Side-chain choices for a minibinder against a Sphingobacterium DUF45 protein

The site on this DUF45 domain-containing protein from Sphingobacterium poses a mixed chemical problem. A helix carrying both greasy and acidic residues runs into a loop with exposed hydrophobic side chains and backbone groups. A binder has to cover the nonpolar parts while compensating any polar group it takes away from water.

Target sequence: MLIKVDEKEYKLLTTEKKEIRIAHHQEETPTVFAHAQHSIDEVAAYIRQFQQDLSIYPQAESMLEFFRIALFGKKYPVKIVRNEEFKPFIKADLVHCSAKANTDIQQEKFAENLRQQLFEQYILQRVGHWEEQLNILTNNITFRVLKASPFKTNCTNRNITFNKQIKDFPLRTIDYFVFSAILPLLNSIHEIELIRQYFPDFEKIINHFNHG

Starting minibinder, 69 residues: MEELAKKFKKLYDKYYGGEPKSNEDLKELIKEIEDLLEEVDKEPQGDAEVRHLRSRAKLYKKFAKEKIN

Predicted complex (target, then binder):
């Protein structure tokens, strides 16, 4: 079956995997695989998003599979490398990840695990940065769902728990939370000066968090 | 990498924030940290956990050196 979207034709094939994906996108008539649960309108919307991503991210043309995740207040295209093992990373606004040959990338669980891994990597990177800048070592870093706080710092044992739910905030907002989680460990009379030095925009960050 | 993180945790718990240590204890700590860093440098540096452990170990060595009289 052929489907035409914005002057370009695609060969639509049914798949038993619960997914929509584009294959052979460099060919004159690319193939789109879709599970029967997806309507023609859903498939067309997926294709339009792929075409838009090609105009913004030329590297997407080399991808065998294409989907997006929401993270850090943005939507990222994801490049999947099957039958490889590596930890996911972001480079040039593109998420790179690995998956096994038969992994269902359309499952919410796959996307959530990918988002959590990238989030934890970013937190650890920024913790290391602020440990060095502020000349202090934290203890254990853990991740949990917290009811009303982006983090909890135990100053007695220097443990910090970050709220899993902050992964959807912009990177600068998350960085402010990491800084704020570590700052009490200094037990310094200069905390306000440090905040103004590194986060002169902190009132804007706090206002966005409270209303966002 | 899990074994290296456990080695660092033991050194962290043994010395960080504790009572004053002798120069001999601090020199021993520095040596243990240097041995740990040698092993960490063999791990893939693209791994965020490896980079974080390396950064923490280097900072901890700095603290130990600063306390030697």
């Amino acid at each position: 079956m052929l489907i035409k979207v914005d002057e370009k034709e695609y060969k639509l094939l049914t798949t038993e995997k619960k997914e929509i994906r584009i294959a052979h996108h460099q060919e004159e008539t690319p193939t789109v695989f879709a599970h029967a649960q997806h309507s023609i309108d859903e498939v067309a919307a997926y294709i339009r998003q792929f075409q838009q991503d090609l105009s913004i991210y030329p590297q997407a043309e080399s991808m065998l599979e294409f989907f997006r995740i929401a993270l850090f207040g943005k939507k990222y295209p994801v490049k999947i490398v099957r039958n490889e093992e590596f930890k996911p990373f972001i480079k040039a606004d593109l998420v790179h990840c690995s998956a096994k040959a038969n992994t269902d990338i359309q499952q919410e669980k796959f996307a959530e695990n990918l988002r959590q891994q990238l989030f934890e990597q970013y937190i650890l990177q920024r913790v290391g940065h602020w440990e060095e800048q502020l000349n202090i070592l934290t203890n254990n870093i853990t991740f949990r769902v917290l009811k009303a706080s982006p983090f909890k710092t135990n100053c007695t044992n220097r443990n910090i728990t970050f709220n899993k739910q902050i992964k959807d905030f912009p990177l600068r907002t998350i960085d402010y939370f990491v800084f704020s989680a570590i700052l009490p460990l200094l037990n310094s009379i200069h905390e306000i000066e440090l905040i103004r030095q590194y986060f002169p925009d902190f009132e804007k960050i706090i206002n966005h968090f409270n209303h966002g | 990498m899990e074994e290296l993180a456990k080695k660092f945790k033991k050194l962290y718990d043994k010395y960080y924030g504790g009572e004053p240590k002798s120069n001999e204890d601090l020199k021993e700590l520095i040596k243990e940290i240097e041995d740990l860093l040698e092993e960490v440098d063999k791990e893939p540096q693209g791994d965020a956990e490896v980079r974080h452990l390396r950064s923490r170990a280097k900072l901890y060595k700095k603290f130990a050196k600063e306390k030697i009289n």

All structures here are computer models, and every effect on binding is predicted from them rather than measured. Each mutant is made from the baseline, meaning the best design so far, and ranked against it.

1. Here binder phenylalanine 63 to methionine is examined. Predicted binding is about the same, so the baseline stays. Both side chains reach from helix 3 to the target's Asn135, Ile136 and Leu137, which suggests that this contact needs no aromatic ring. Hydrogen bonds from binder His52, Arg56 and Lys62 drop out of the model without an evident net cost.

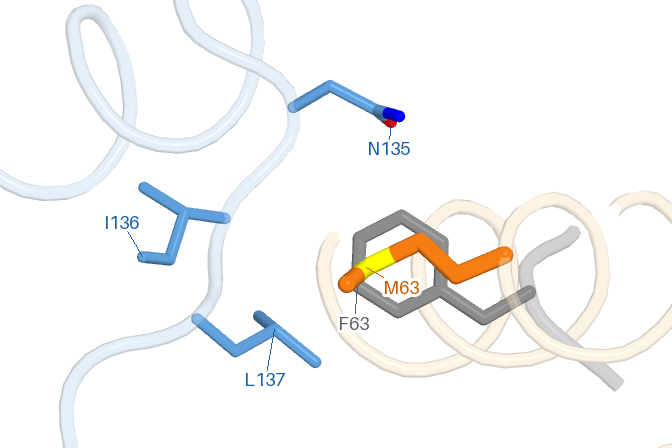
Phenylalanine 63 to methionine, with the old side chain in gray, the new one in orange and target Asn135, Ile136 and Leu137 in blue. Here and below, any dashes link polar atoms that lie close in one sampled model; a bond that most other predictions lack is treated as absent in the text.

2. In silico, arginine 56 to asparagine should lower affinity sharply. This helix 3 arginine forms a salt bridge with target Glu131, lies against Leu137 and hydrogen-bonds to Thr138, including its backbone. The mutant has no reliable bound model; asparagine is neutral and probably too short to span those partners.

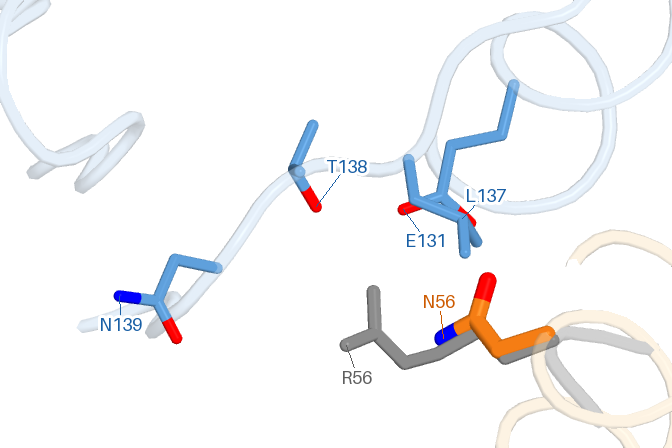
Arginine 56 to asparagine, overlaid on the baseline pose near target Glu131, Leu137 and Thr138.

3. For tyrosine 12 to leucine, the predicted effect is strongly unfavorable. From helix 1, the tyrosine covers target Leu137, Thr138 and Asn139 and hydrogen-bonds to Arg158 and the Thr138 backbone. The mutant cannot be placed with confidence, plausibly because leucine offers grease without the flat ring or hydroxyl.

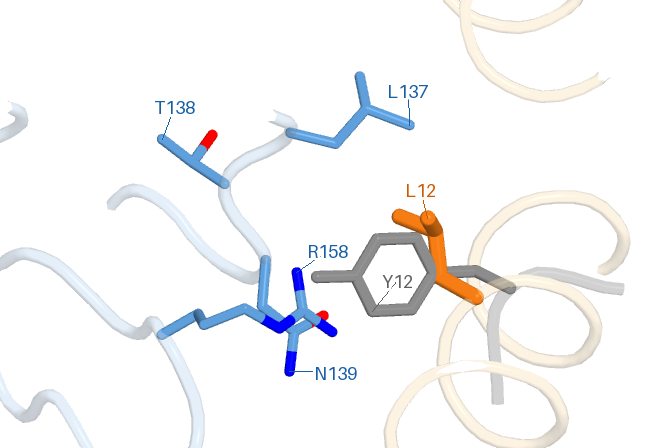
Tyrosine 12 to leucine, beside target Leu137, Thr138, Asn139 and Arg158.

4. Swapping aspartate 47 to tyrosine greatly improves predicted affinity, and Tyr47 joins the baseline. This loop position rests against target Lys87 before and after, so the contacts alone do not explain the gain. A broad ring may cover the lysine's hydrocarbon stem better than a small carboxylate does.

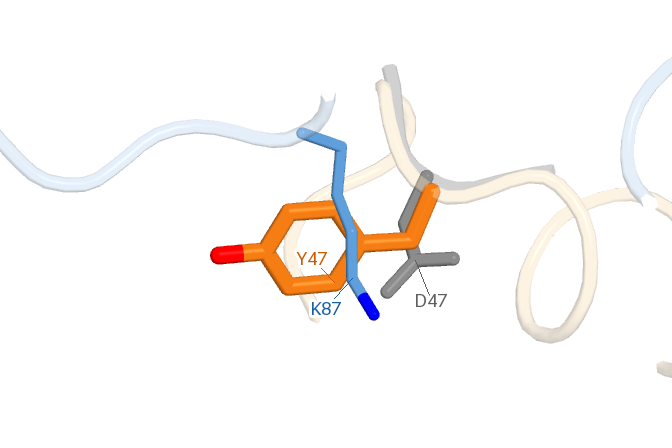
Aspartate 47 to tyrosine, beside target Lys87.

5. For modelled binding, alanine 48 to proline with arginine 56 to leucine is very harmful. In the baseline, Ala48 of helix 3 touches target Gln121, while Arg56 links Glu131 and Thr138. No dependable complex emerges for the mutant. Leucine cannot make those polar bonds and proline may disturb the backbone, but the two effects cannot be separated.

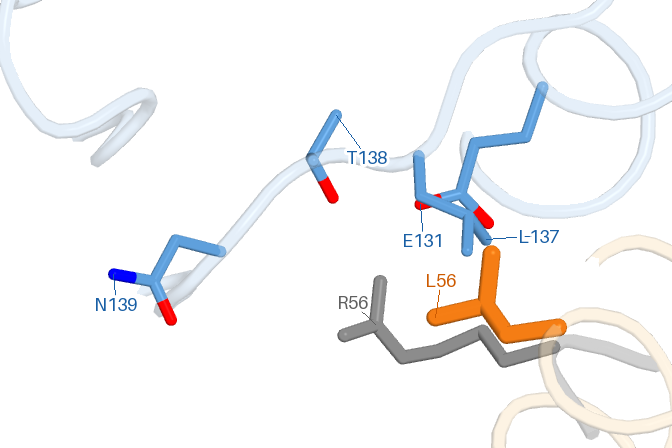
Arginine 56 to leucine, overlaid on the baseline pose near target Glu131, Leu137 and Thr138.

6. Here the swap is tyrosine 47 to glutamine. Predicted binding is greatly diminished. The ring that lies against target Lys87 is gone, and the binder's placement becomes uncertain. Since aspartate and glutamine both trail tyrosine, this loop position seems to favor aromatic surface over a smaller polar group.

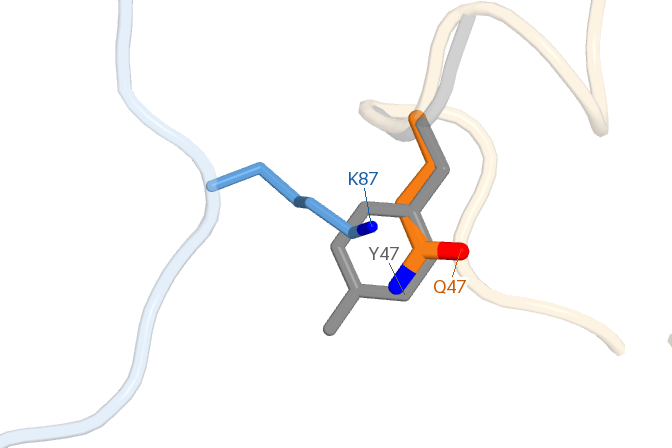
Tyrosine 47 to glutamine, beside target Lys87.

7. In silico, leucine 59 to serine with phenylalanine 63 to methionine should raise affinity, and both helix 3 swaps are kept. Leu59 presses on target Glu131 and Leu137, whereas serine only grazes Glu132 and Leu137. Met63 retains the phenylalanine's partners. Binder Arg56 now lies against Glu131 but gives up a hydrogen bond to Thr138, and binder Lys62 loses its bond to Asn135. Methionine alone is neutral in mutant 1, so less crowding near Glu131 may be what helps, although serine is never tested alone.

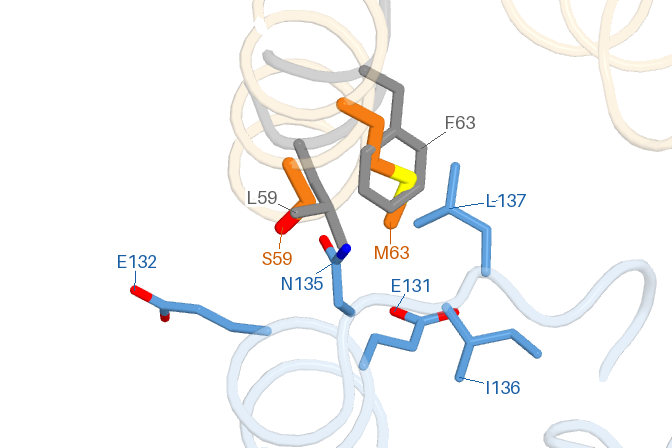
Leucine 59 to serine and phenylalanine 63 to methionine, with target Glu131, Glu132, Asn135, Ile136 and Leu137.

8. For arginine 56 to lysine, the computed effect is strongly unfavorable. The positive charge remains, yet no trustworthy bound arrangement results. Arginine's wide guanidinium group can hold target Glu131 and the Thr138 backbone together, which lysine's single amine may find harder in this baseline.

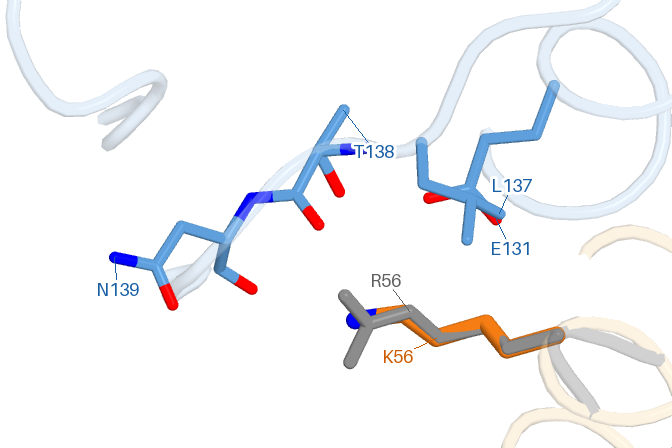
Arginine 56 to lysine, overlaid on the baseline pose near target Glu131, Leu137 and Thr138.

9. Swapping histidine 52 to tyrosine improves predicted affinity and gives the new baseline. On helix 3, histidine touches target Leu124 and hydrogen-bonds to Glu131. Tyrosine gives up that bond but spreads across Leu124, Val127 and Gly128. Glycine leaves a shallow hollow on a helix surface, and covering it with a larger ring probably outweighs the lost bond.

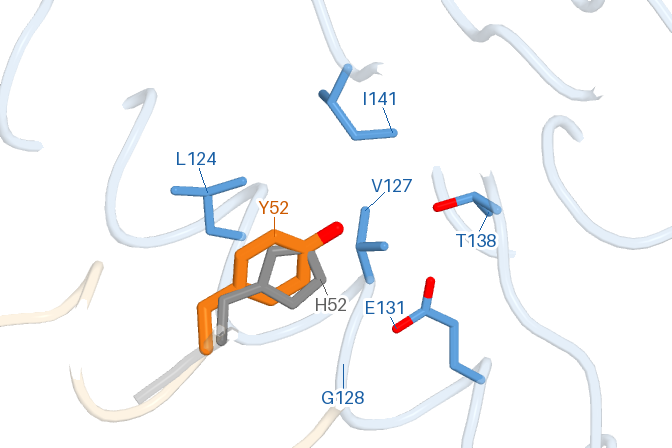
Histidine 52 to tyrosine, with target Leu124, Val127, Gly128 and Glu131.

10. For modelled binding, arginine 56 to lysine, now alongside Tyr52, is harmful, though less so than in mutant 8. Lysine keeps the salt bridge to target Glu131 and the bond to the Thr138 backbone. It even adds packing against Glu131 and another bond to Thr138, which binder Tyr52 now also reaches. These contacts do not account for the loss, a reminder that extra contacts need not make a better interface.

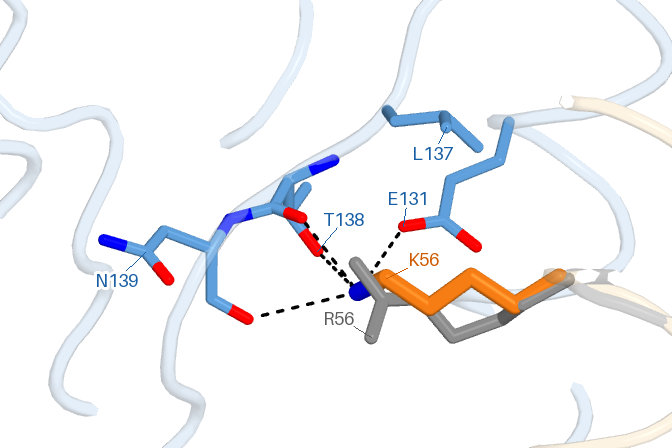
Arginine 56 to lysine, with target Glu131, Leu137, Thr138 and Asn139.

11. Here tyrosine 12 to valine is examined. Predicted binding falls steeply. In this baseline, Tyr12 lies against target Leu137, Thr138, Asn139 and Arg158, bonding to Arg158 and the backbones of Thr138 and Asn139. Valine, like leucine, yields no convincing complex, presumably because a short aliphatic group cannot rebuild that network.

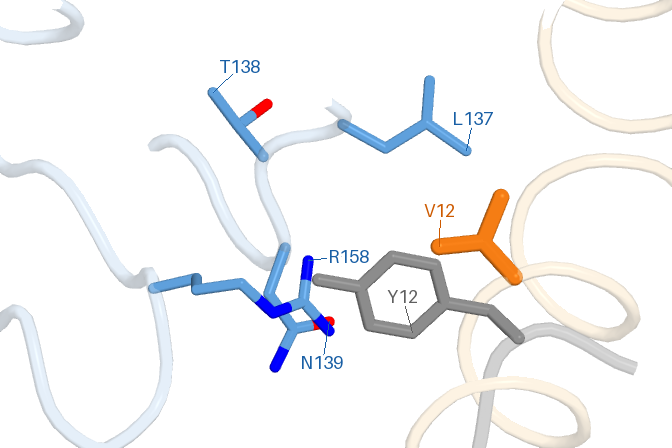
Tyrosine 12 to valine, beside target Leu137, Thr138, Asn139 and Arg158.

12. In silico, tyrosine 16 to phenylalanine with tyrosine 52 to lysine should lower affinity greatly. Tyr16, in a binder loop, rests on target Leu137 and Arg158 and bonds to the Leu137 backbone. Phenylalanine lacks its hydroxyl, while lysine brings a charge to the nonpolar patch around target Leu124. Either could be responsible, and there is no reliable pose to inspect.

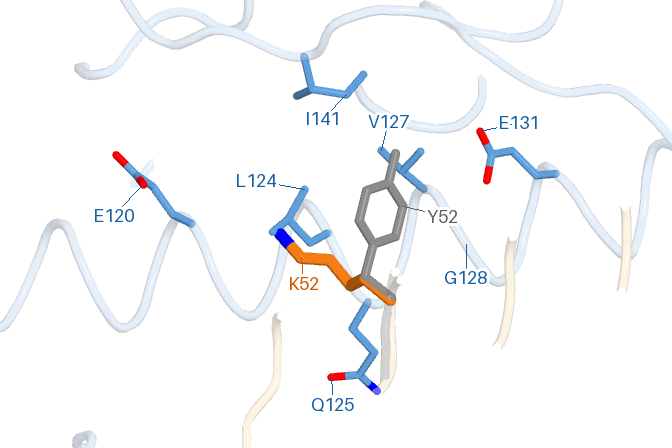
Tyrosine 52 to lysine, overlaid on the baseline pose near target Leu124, Val127, Gly128 and Glu131.

13. For tyrosine 52 to serine, the predicted effect is strongly unfavorable. The ring's coverage of target Leu124, Val127 and Gly128 disappears, and serine finds no lasting partner. Binder Tyr47 and Ala48 also lose touch with target Lys87 and Gln121, suggesting that the ring helps seat this whole end of the binder.

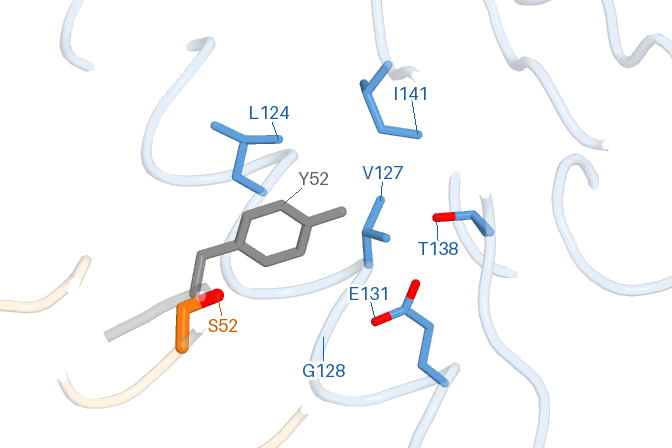
Tyrosine 52 to serine, with target Leu124, Val127 and Gly128.

14. Swapping serine 55 to valine greatly weakens predicted affinity. This helix 3 serine just brushes target Gly128, whereas valine sits against it. The contacts give no clear cause, but a branched side chain may hold the two helices apart, and valine is itself a modest helix former.

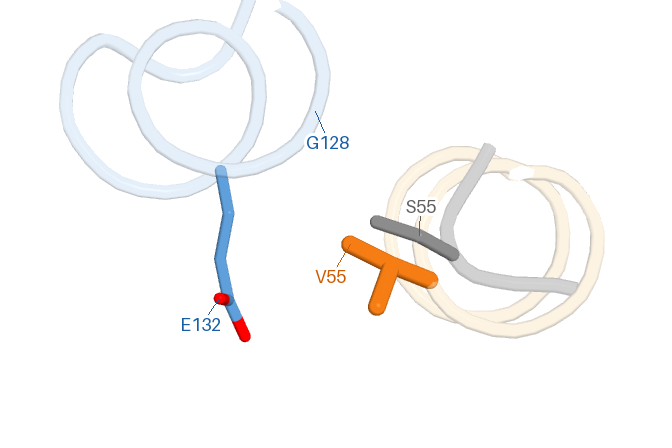
Serine 55 to valine, beside target Gly128 and Glu132.

15. For modelled binding, tyrosine 12 to phenylalanine with tyrosine 16 to phenylalanine is very harmful. Both rings remain, yet the binder has no well-defined placement. Only the hydroxyls are removed, which points to the tyrosines' hydrogen bonds with the target loop's backbone and Arg158. The pair does not show which hydroxyl matters more.

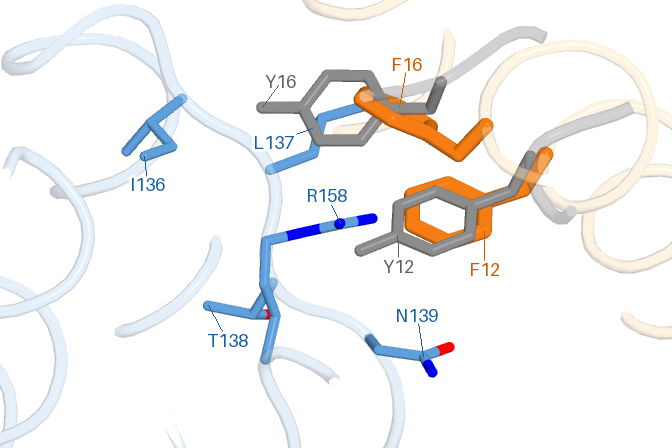
Tyrosines 12 and 16 to phenylalanine, with target Leu137, Thr138, Asn139 and Arg158.

16. Here the swap is methionine 63 to leucine. Predicted binding is diminished. Both residues meet target Asn135, Ile136 and Leu137, so the contacts leave the difference unexplained. Leucine's shorter, forked shape may fit this loop less well than flexible methionine or flat phenylalanine.

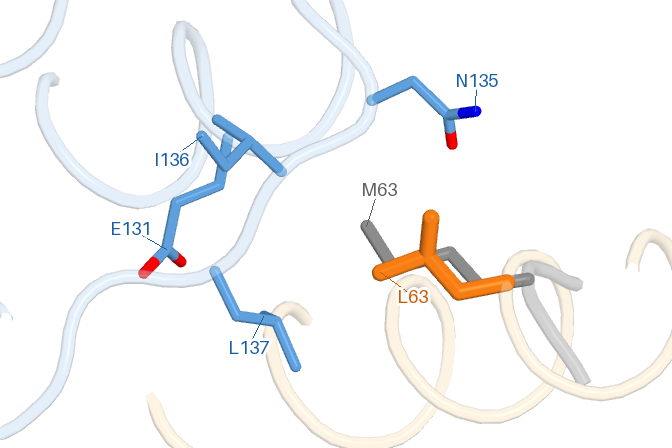
Methionine 63 to leucine, with target Asn135, Ile136 and Leu137.

The best design overall is mutant 9, which carries Tyr47, Tyr52, Ser59 and Met63. It is predicted to bind far better than the start, and its confidently modelled interface also includes a salt bridge from binder Glu49 to target Lys87.

Final sequence: MEELAKKFKKLYDKYYGGEPKSNEDLKELIKEIEDLLEEVDKEPQGYAEVRYLRSRAKSYKKMAKEKIN

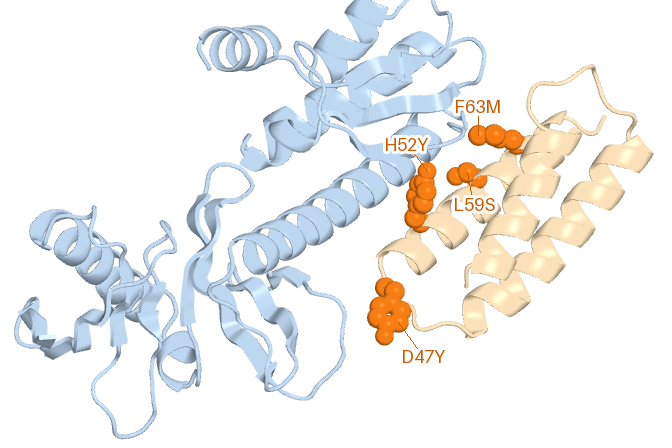
The whole final complex, with the target in pale blue, the binder in pale orange and side chains that differ from the start as orange spheres.

The predictions favor a binder that meets the target's loop with specific polar groups. That means tyrosines at binder positions 12 and 16, bonding to the backbone from target Leu137 to Asn139, and arginine at 56, linking target Glu131 to Thr138. Elsewhere they favor broad rings: tyrosine at 47 against target Lys87, and tyrosine at 52 over Leu124, Val127 and Gly128. Serine is preferred to valine at 55, and serine at 59 does well together with methionine at 63.

The swaps they disfavor are aliphatic residues at 12, removal of both hydroxyls at 12 and 16, smaller polar residues at 47 or 52, leucine at 63, and every replacement tried for Arg56, even one that keeps its charge.